The target was urease accessory protein UreE from Prochlorococcus marinus.

Target sequence: MRMNKQIVVTDWIKEKPKLGSFLKLTLSSDERRILRGKRLTDCDQEIILQLPREGKLNDGDILSTNKSNFYVEIVAKKENLIEISSNSKIELIKTAYHLGNRHVELEIEEGILLTKSDYVIKNMLLNFKVNIKNTKKKFFPERGAHSHE

Starting binder: DALELFAQELNEALLRRLRRRGLDDLVNVAREAGKSLPPRHRAEFERAVEEAAREARREGDPRDAELDFIERLFEFLTRLYEREQQ

All structures and changes in binding described here were computed predictions, and none was checked by experiment.

## Design 1: F74H, T78R

Both mutations sat in the binder's fourth helix, where F74 rested against target G20 and T78 hydrogen-bonded to target N69. The modelled interface deteriorated. H74 touched target L19, G20 and N69, but R78 reached only L19, and binder R20 lost its salt bridge to target D44. The missing polar bonds may have outweighed the new contacts. The starting binder remained the parent, meaning the best design so far, on which the next was built.

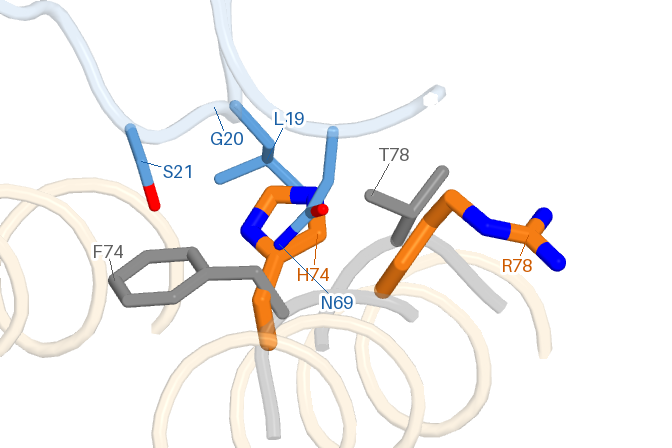
F74H and T78R near target L19, G20, S21 and N69, with old side chains in gray, new ones in orange and target residues in blue. The close-ups each come from a single predicted structure, whose polar contacts are dashed; the text goes by what most predictions agree on, which may be fewer bonds.

## Design 2: L3F, D64Y, R72L, F74Q

In the parent, D64 lay against target K5 and F74 against target G20, while L3 grazed target L19 and R72 had no lasting contact. The set was predicted to be tolerated, with no gain, and was not kept. Y64 and Q74 held the same partners, and Q74 added target N69, suggesting that position 74 could manage without a ring.

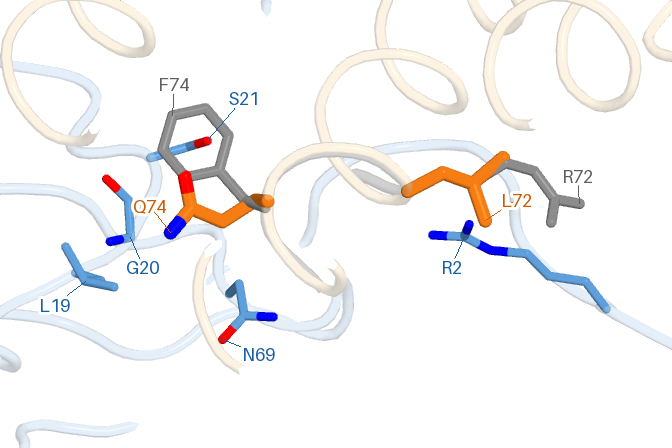
F74Q and R72L, shown with target R2, L19, G20, S21 and N69.

## Design 3: R20L, D64Q, D68Y, E75D

R20, in a binder loop, formed a salt bridge with target D44. In helix 4, D64 touched target K5, E75 brushed target N69, and D68 had no regular partner. Predicted affinity decreased, so the parent stood. Q64 and D75 gained hydrogen bonds and Y68 reached target M3, but L20 made no steady contact. Losing the salt bridge may have contributed.

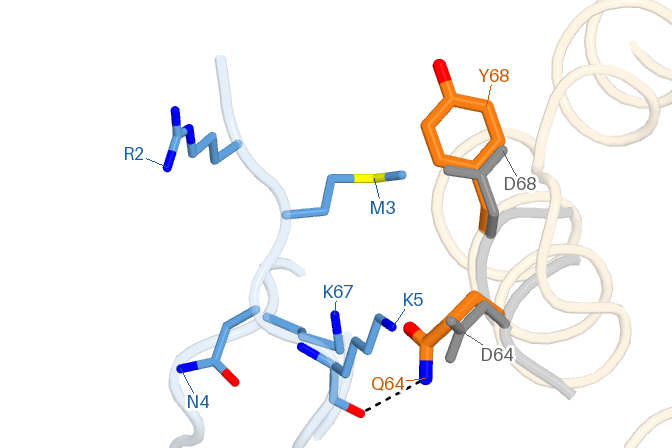
D64Q and D68Y beside target M3, K5 and K67.

## Design 4: N11D, R19K

N11, in helix 1, hydrogen-bonded to S21 on a target strand, while loop residue R19 only skimmed target D44 and Q45. The pair was predicted to be advantageous, and this design became the parent. D11 kept the bond to target S21 and added one to the backbone of target F22, plausibly because a carboxylate is a good acceptor for a backbone NH. K19 bonded to the backbone of target D42 and touched C43. Either mutation could have supplied the gain, which came despite losing binder R20's salt bridge.

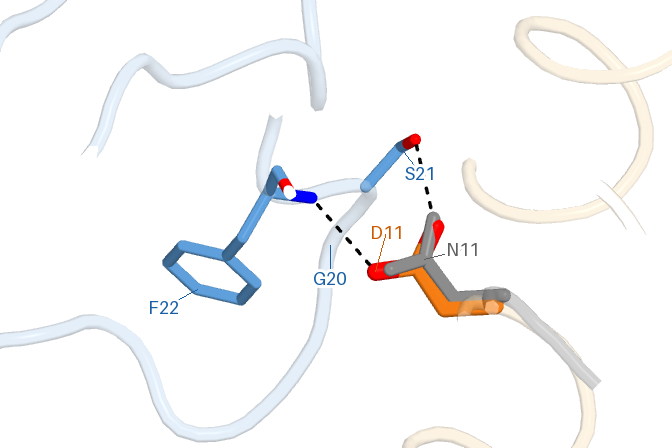
N11D alongside target G20, S21 and F22.

## Design 5: A7M, K19L, I70S, Y81M

Binder A7 had touched target L19, K19 target D42 and C43, I70 target F70, and Y81 target K18 and L19. These mutations were predicted to destabilize the complex severely and were dropped. The binder could not be placed reliably, so its contacts offered no explanation, although a small polar serine would be a poor match for target F70.

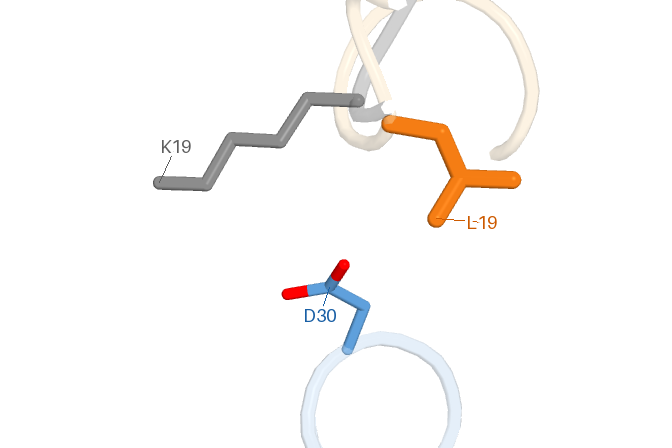
K19L with target D30, the old binder superimposed on the new pose.

## Design 6: L67W, E71H, E75Q, L77V

In helix 4, L67 nestled among target I7, Q45 and F70, and E71 touched target F70 and bonded to the S68 backbone. E75 and L77 grazed target N69 and L19, respectively. Predicted affinity decreased sharply, leaving the parent in place. No trustworthy binding arrangement emerged. Tryptophan may have been too bulky for the leucine's site, but it was not tested alone.

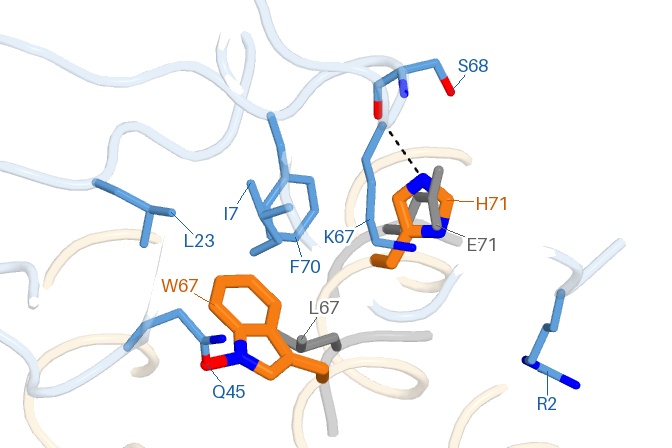
L67W and E71H among target I7, Q45, K67, S68 and F70.

## Design 7: K19R, F74N

The parent's K19 engaged target D42 and C43, and F74 covered target G20, S21 and N69. The change was predicted to be damaging and was discarded. R19 bonded to the backbone of target D44, and N74 to target S21. Elsewhere, however, E59 lost its salt bridge to target K5 and E71 its bond to target S68, so local gains may have cost the fit further away.

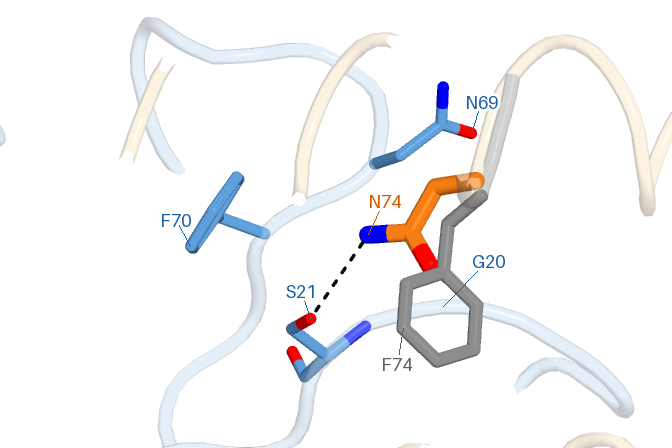
F74N next to target G20, S21, N69 and F70.

## Design 8: E4Y, L15M, K19R, T78V

On helix 1, E4 met target K18 and L15 met target L23. K19 contacted target D42 and C43, and T78 bonded to target N69. The modelled interface deteriorated slightly, and the parent stayed. The first three positions kept their partners, with R19 adding a salt bridge to target D44. V78, though, gave up threonine's hydrogen bond while hardly reaching target L19 or N69, a possible source of the small loss.

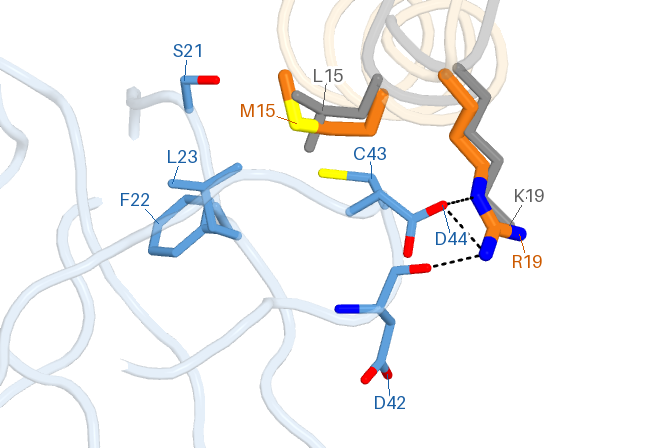
L15M and K19R with target L23, D42, C43 and D44.

## Design 9: K19W, R72D, E75Q, Y81L

K19 contacted target D42 and C43, and Y81 lay on target K18 and L19, whereas R72 and E75 made little or no contact. The combination was predicted to be very damaging and was rejected. The modelled placement was too uncertain to reveal why, but as in design 5, both K19 and Y81 had been replaced.

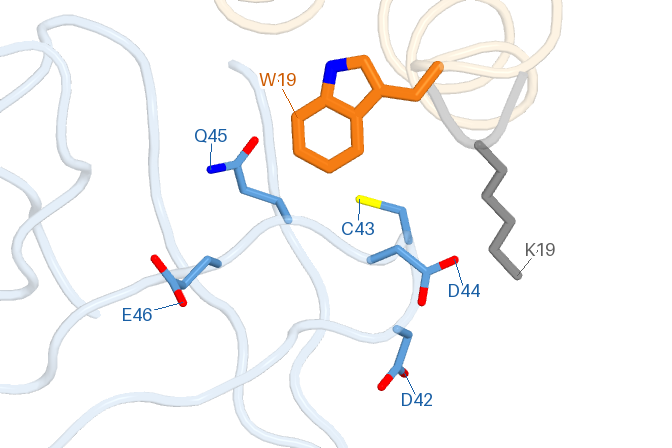
K19W near target D42, C43, D44, Q45 and E46.

## Design 10: L67M, L77K

Binder L67 sat against target I7, Q45 and F70, while L77 only brushed target L19. Predicted affinity decreased steeply, and neither mutation was kept. M67 no longer reached target I7, K77 found no steady partner, and D11 lost its bonds to target S21 and F22. A poorer fit at 67, or a charge replacing the hydrophobic residue at 77, may have shifted the helices.

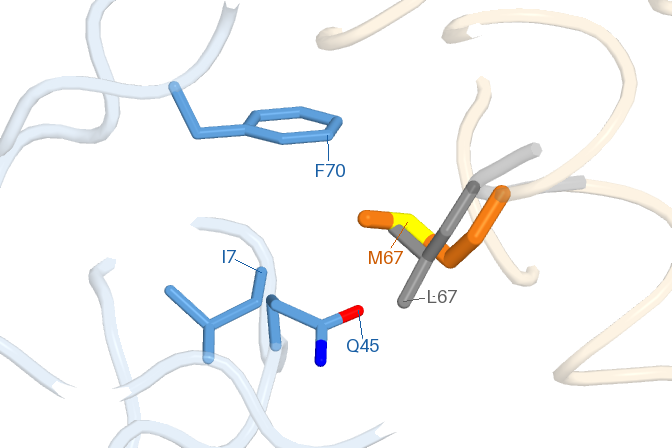
L67M with target I7, Q45 and F70.

## Design 11: A7M, D11N, L15I, F74G

Beforehand, A7 touched target L19, D11 bonded to target S21 and F22, L15 met target L23, and F74 covered target G20, S21 and N69. Predicted affinity was essentially unchanged, so the parent remained. G74 lost nearly all contact, but I15 spread across target S21, L23 and F70, and N11 bonded to the target's G20 backbone. Gains along helix 1 may have offset the missing ring.

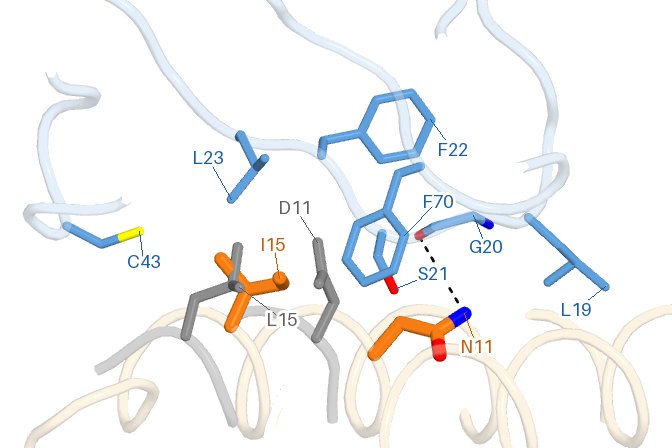
L15I and D11N beside target G20, S21, F22, L23 and F70.

## Design 12: E4I, L18F, A33L, T78I

E4 lay against target K18, loop residue L18 grazed target C43, and T78 bonded to target N69. A33, in helix 2, had no steady contact. The modelled interface improved, and all four mutations passed into the new parent. F18 settled against target C43 and Q45, and I78 against target L19 and N69. I4 still met target K18, and L33 remained off the interface. Larger hydrophobic side chains probably fitted more closely, with isoleucine at 78 reaching where valine had fallen short, though no single mutation could be credited.

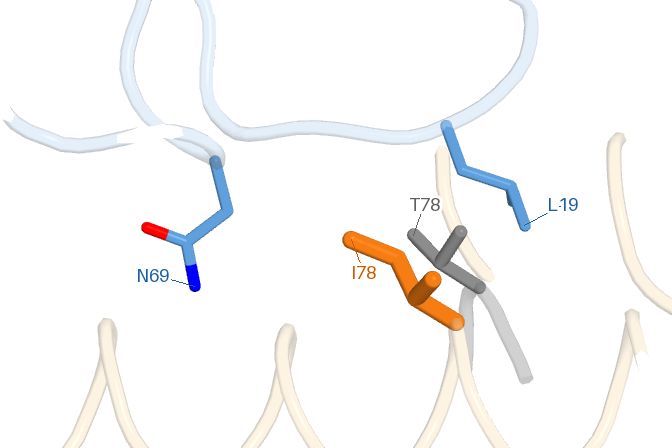
T78I with target L19 and N69.

## Design 13: A2V, R58K, G60R, R63N

None of these residues had a steady target contact: A2 lay in helix 1, and the others around the turn from helix 3 to helix 4. The set was predicted to stabilize the complex slightly and was carried forward. The new side chains also stayed off the target, but binder L67 and E71 gained contact with target K67, and Y81 hydrogen-bonded to target K18. Any benefit was presumably indirect.

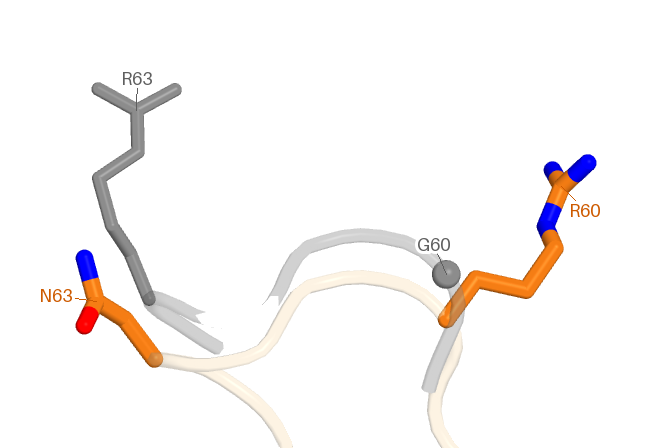
G60R and R63N, with no target residue near enough to draw.

## Design 14: D64E, L67Q, I78L, Y81D

Along helix 4, D64 skimmed target K5, and L67 touched target I7, Q45, K67 and F70. I78 met target L19 and N69, and Y81 engaged target K18 and L19. The modelled interface deteriorated greatly, and the parent was retained. E64 gained a salt bridge to target K67, but Q67 lost target Q45 and K67, L78 lost target N69, and D81 lost target K18. One new charge pair apparently could not replace that packing.

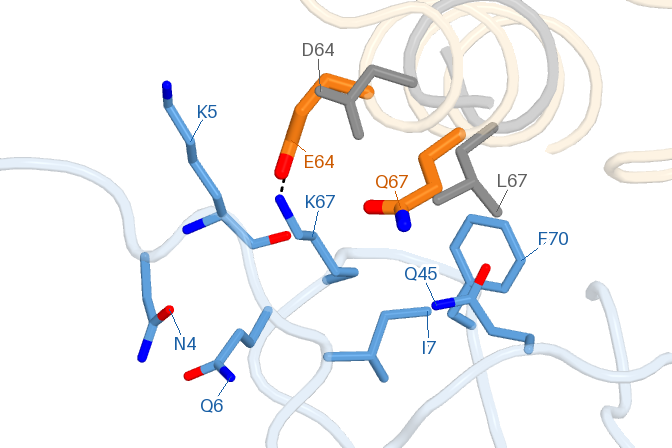
L67Q and D64E among target K5, I7, Q45, K67 and F70.

## Design 15: A7F, D68T, F74Q, Y81Q

A7 lightly touched target L19, D68 had no regular partner, F74 rested on target G20 and S21, and Y81 engaged target K18 and L19. Predicted affinity decreased, and the set was dropped. F7 pressed against target L19 and Q74 bonded to the target's G20 backbone, but Q81 lost target K18. Since F74Q had been tolerated in design 2, losing the tyrosine was a plausible cause.

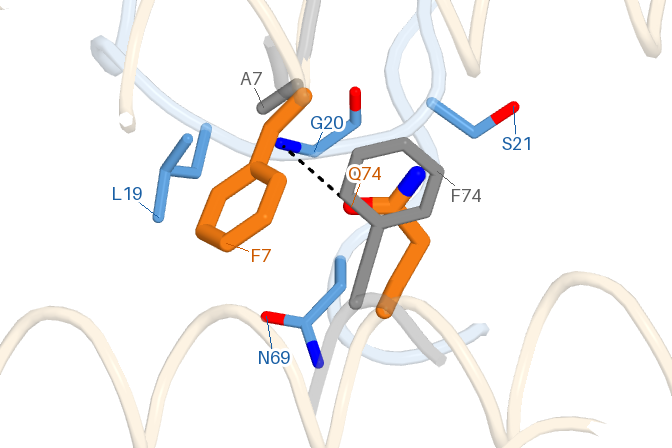
F74Q and A7F near target L19, G20, S21 and N69.

## Design 16: K19R, E59W, D68T, I78F

In this parent, K19 bonded to the backbone of target D44, E59 formed a salt bridge with target R2, and I78 touched target L19 and N69. D68 still had no partner. The mutations were predicted to be tolerated but brought no advantage and were not adopted. R19 matched lysine's contacts, W59 lay against target R2 and M3, and F78 kept target L19. New packing may have balanced the lost salt bridge.

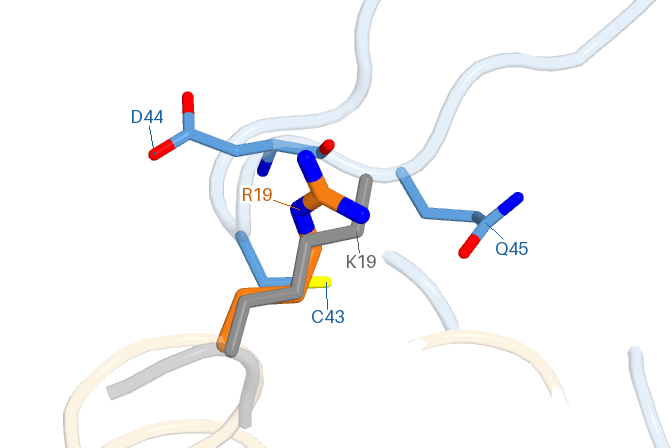
K19R beside target C43, D44 and Q45.

## Design 17: I4M, K19Y, L67E, I70Y

I4 touched target K18 and K19 bonded to target D44. L67 and I70 both leaned on target F70, with L67 also reaching target I7, Q45 and K67. The set was predicted to destabilize the complex greatly and was discarded. No dependable placement was found, leaving the cause open, though burying a glutamate against target I7 and F70 would likely be costly.

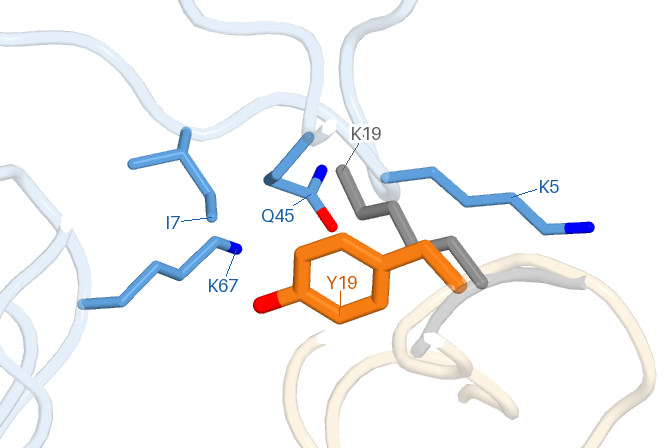
K19Y with target K5, I7, Q45 and K67, the old binder overlaid on the new pose.

## What the predictions favor

The best binder was design 13, whose predicted affinity was far above that of the start. It carried N11D and R19K from design 4; E4I, L18F, A33L and T78I from design 12; and its own A2V, R58K, G60R and R63N.

Final binder: DVLILFAQELDEALLRRFKRRGLDDLVNVARELGKSLPPRHRAEFERAVEEAAREARKERDPNDAELDFIERLFEFLIRLYEREQQ

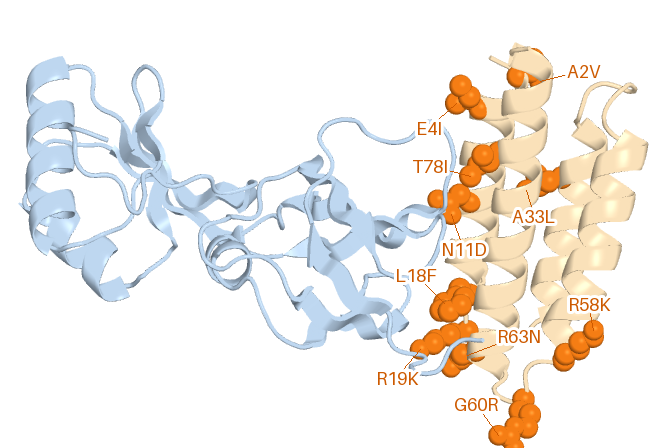
The whole final complex, with the target in pale blue, the binder in pale orange and side chains that differ from the start as orange spheres.

On helix 4, the predictions favored leucine at 67 and isoleucine at 70 against target F70, glutamate at 71 for target K67 and S68, and tyrosine at 81 for target K18 and L19. Every design replacing one of these fared worse, although always alongside other mutations. Position 78 suited a sizeable hydrophobic residue, such as isoleucine, against target L19. Position 74 was less clear-cut, with its ring dispensable in some combinations.

On helix 1 and the following loop, the models favored a hydrogen-bond acceptor at 11 for target S21 and F22, and hydrophobic residues at 15 and 18 for target L23, C43 and Q45. Lysine or arginine at 19 and arginine at 20 complemented the acidic stretch around target D44.

The predictions argued against polar or bulkier replacements for binder L67, removing binder Y81, and hydrophobic or aromatic residues at binder position 19. Extra hydrogen bonds and salt bridges often failed to raise predicted affinity when established contacts were lost along with them.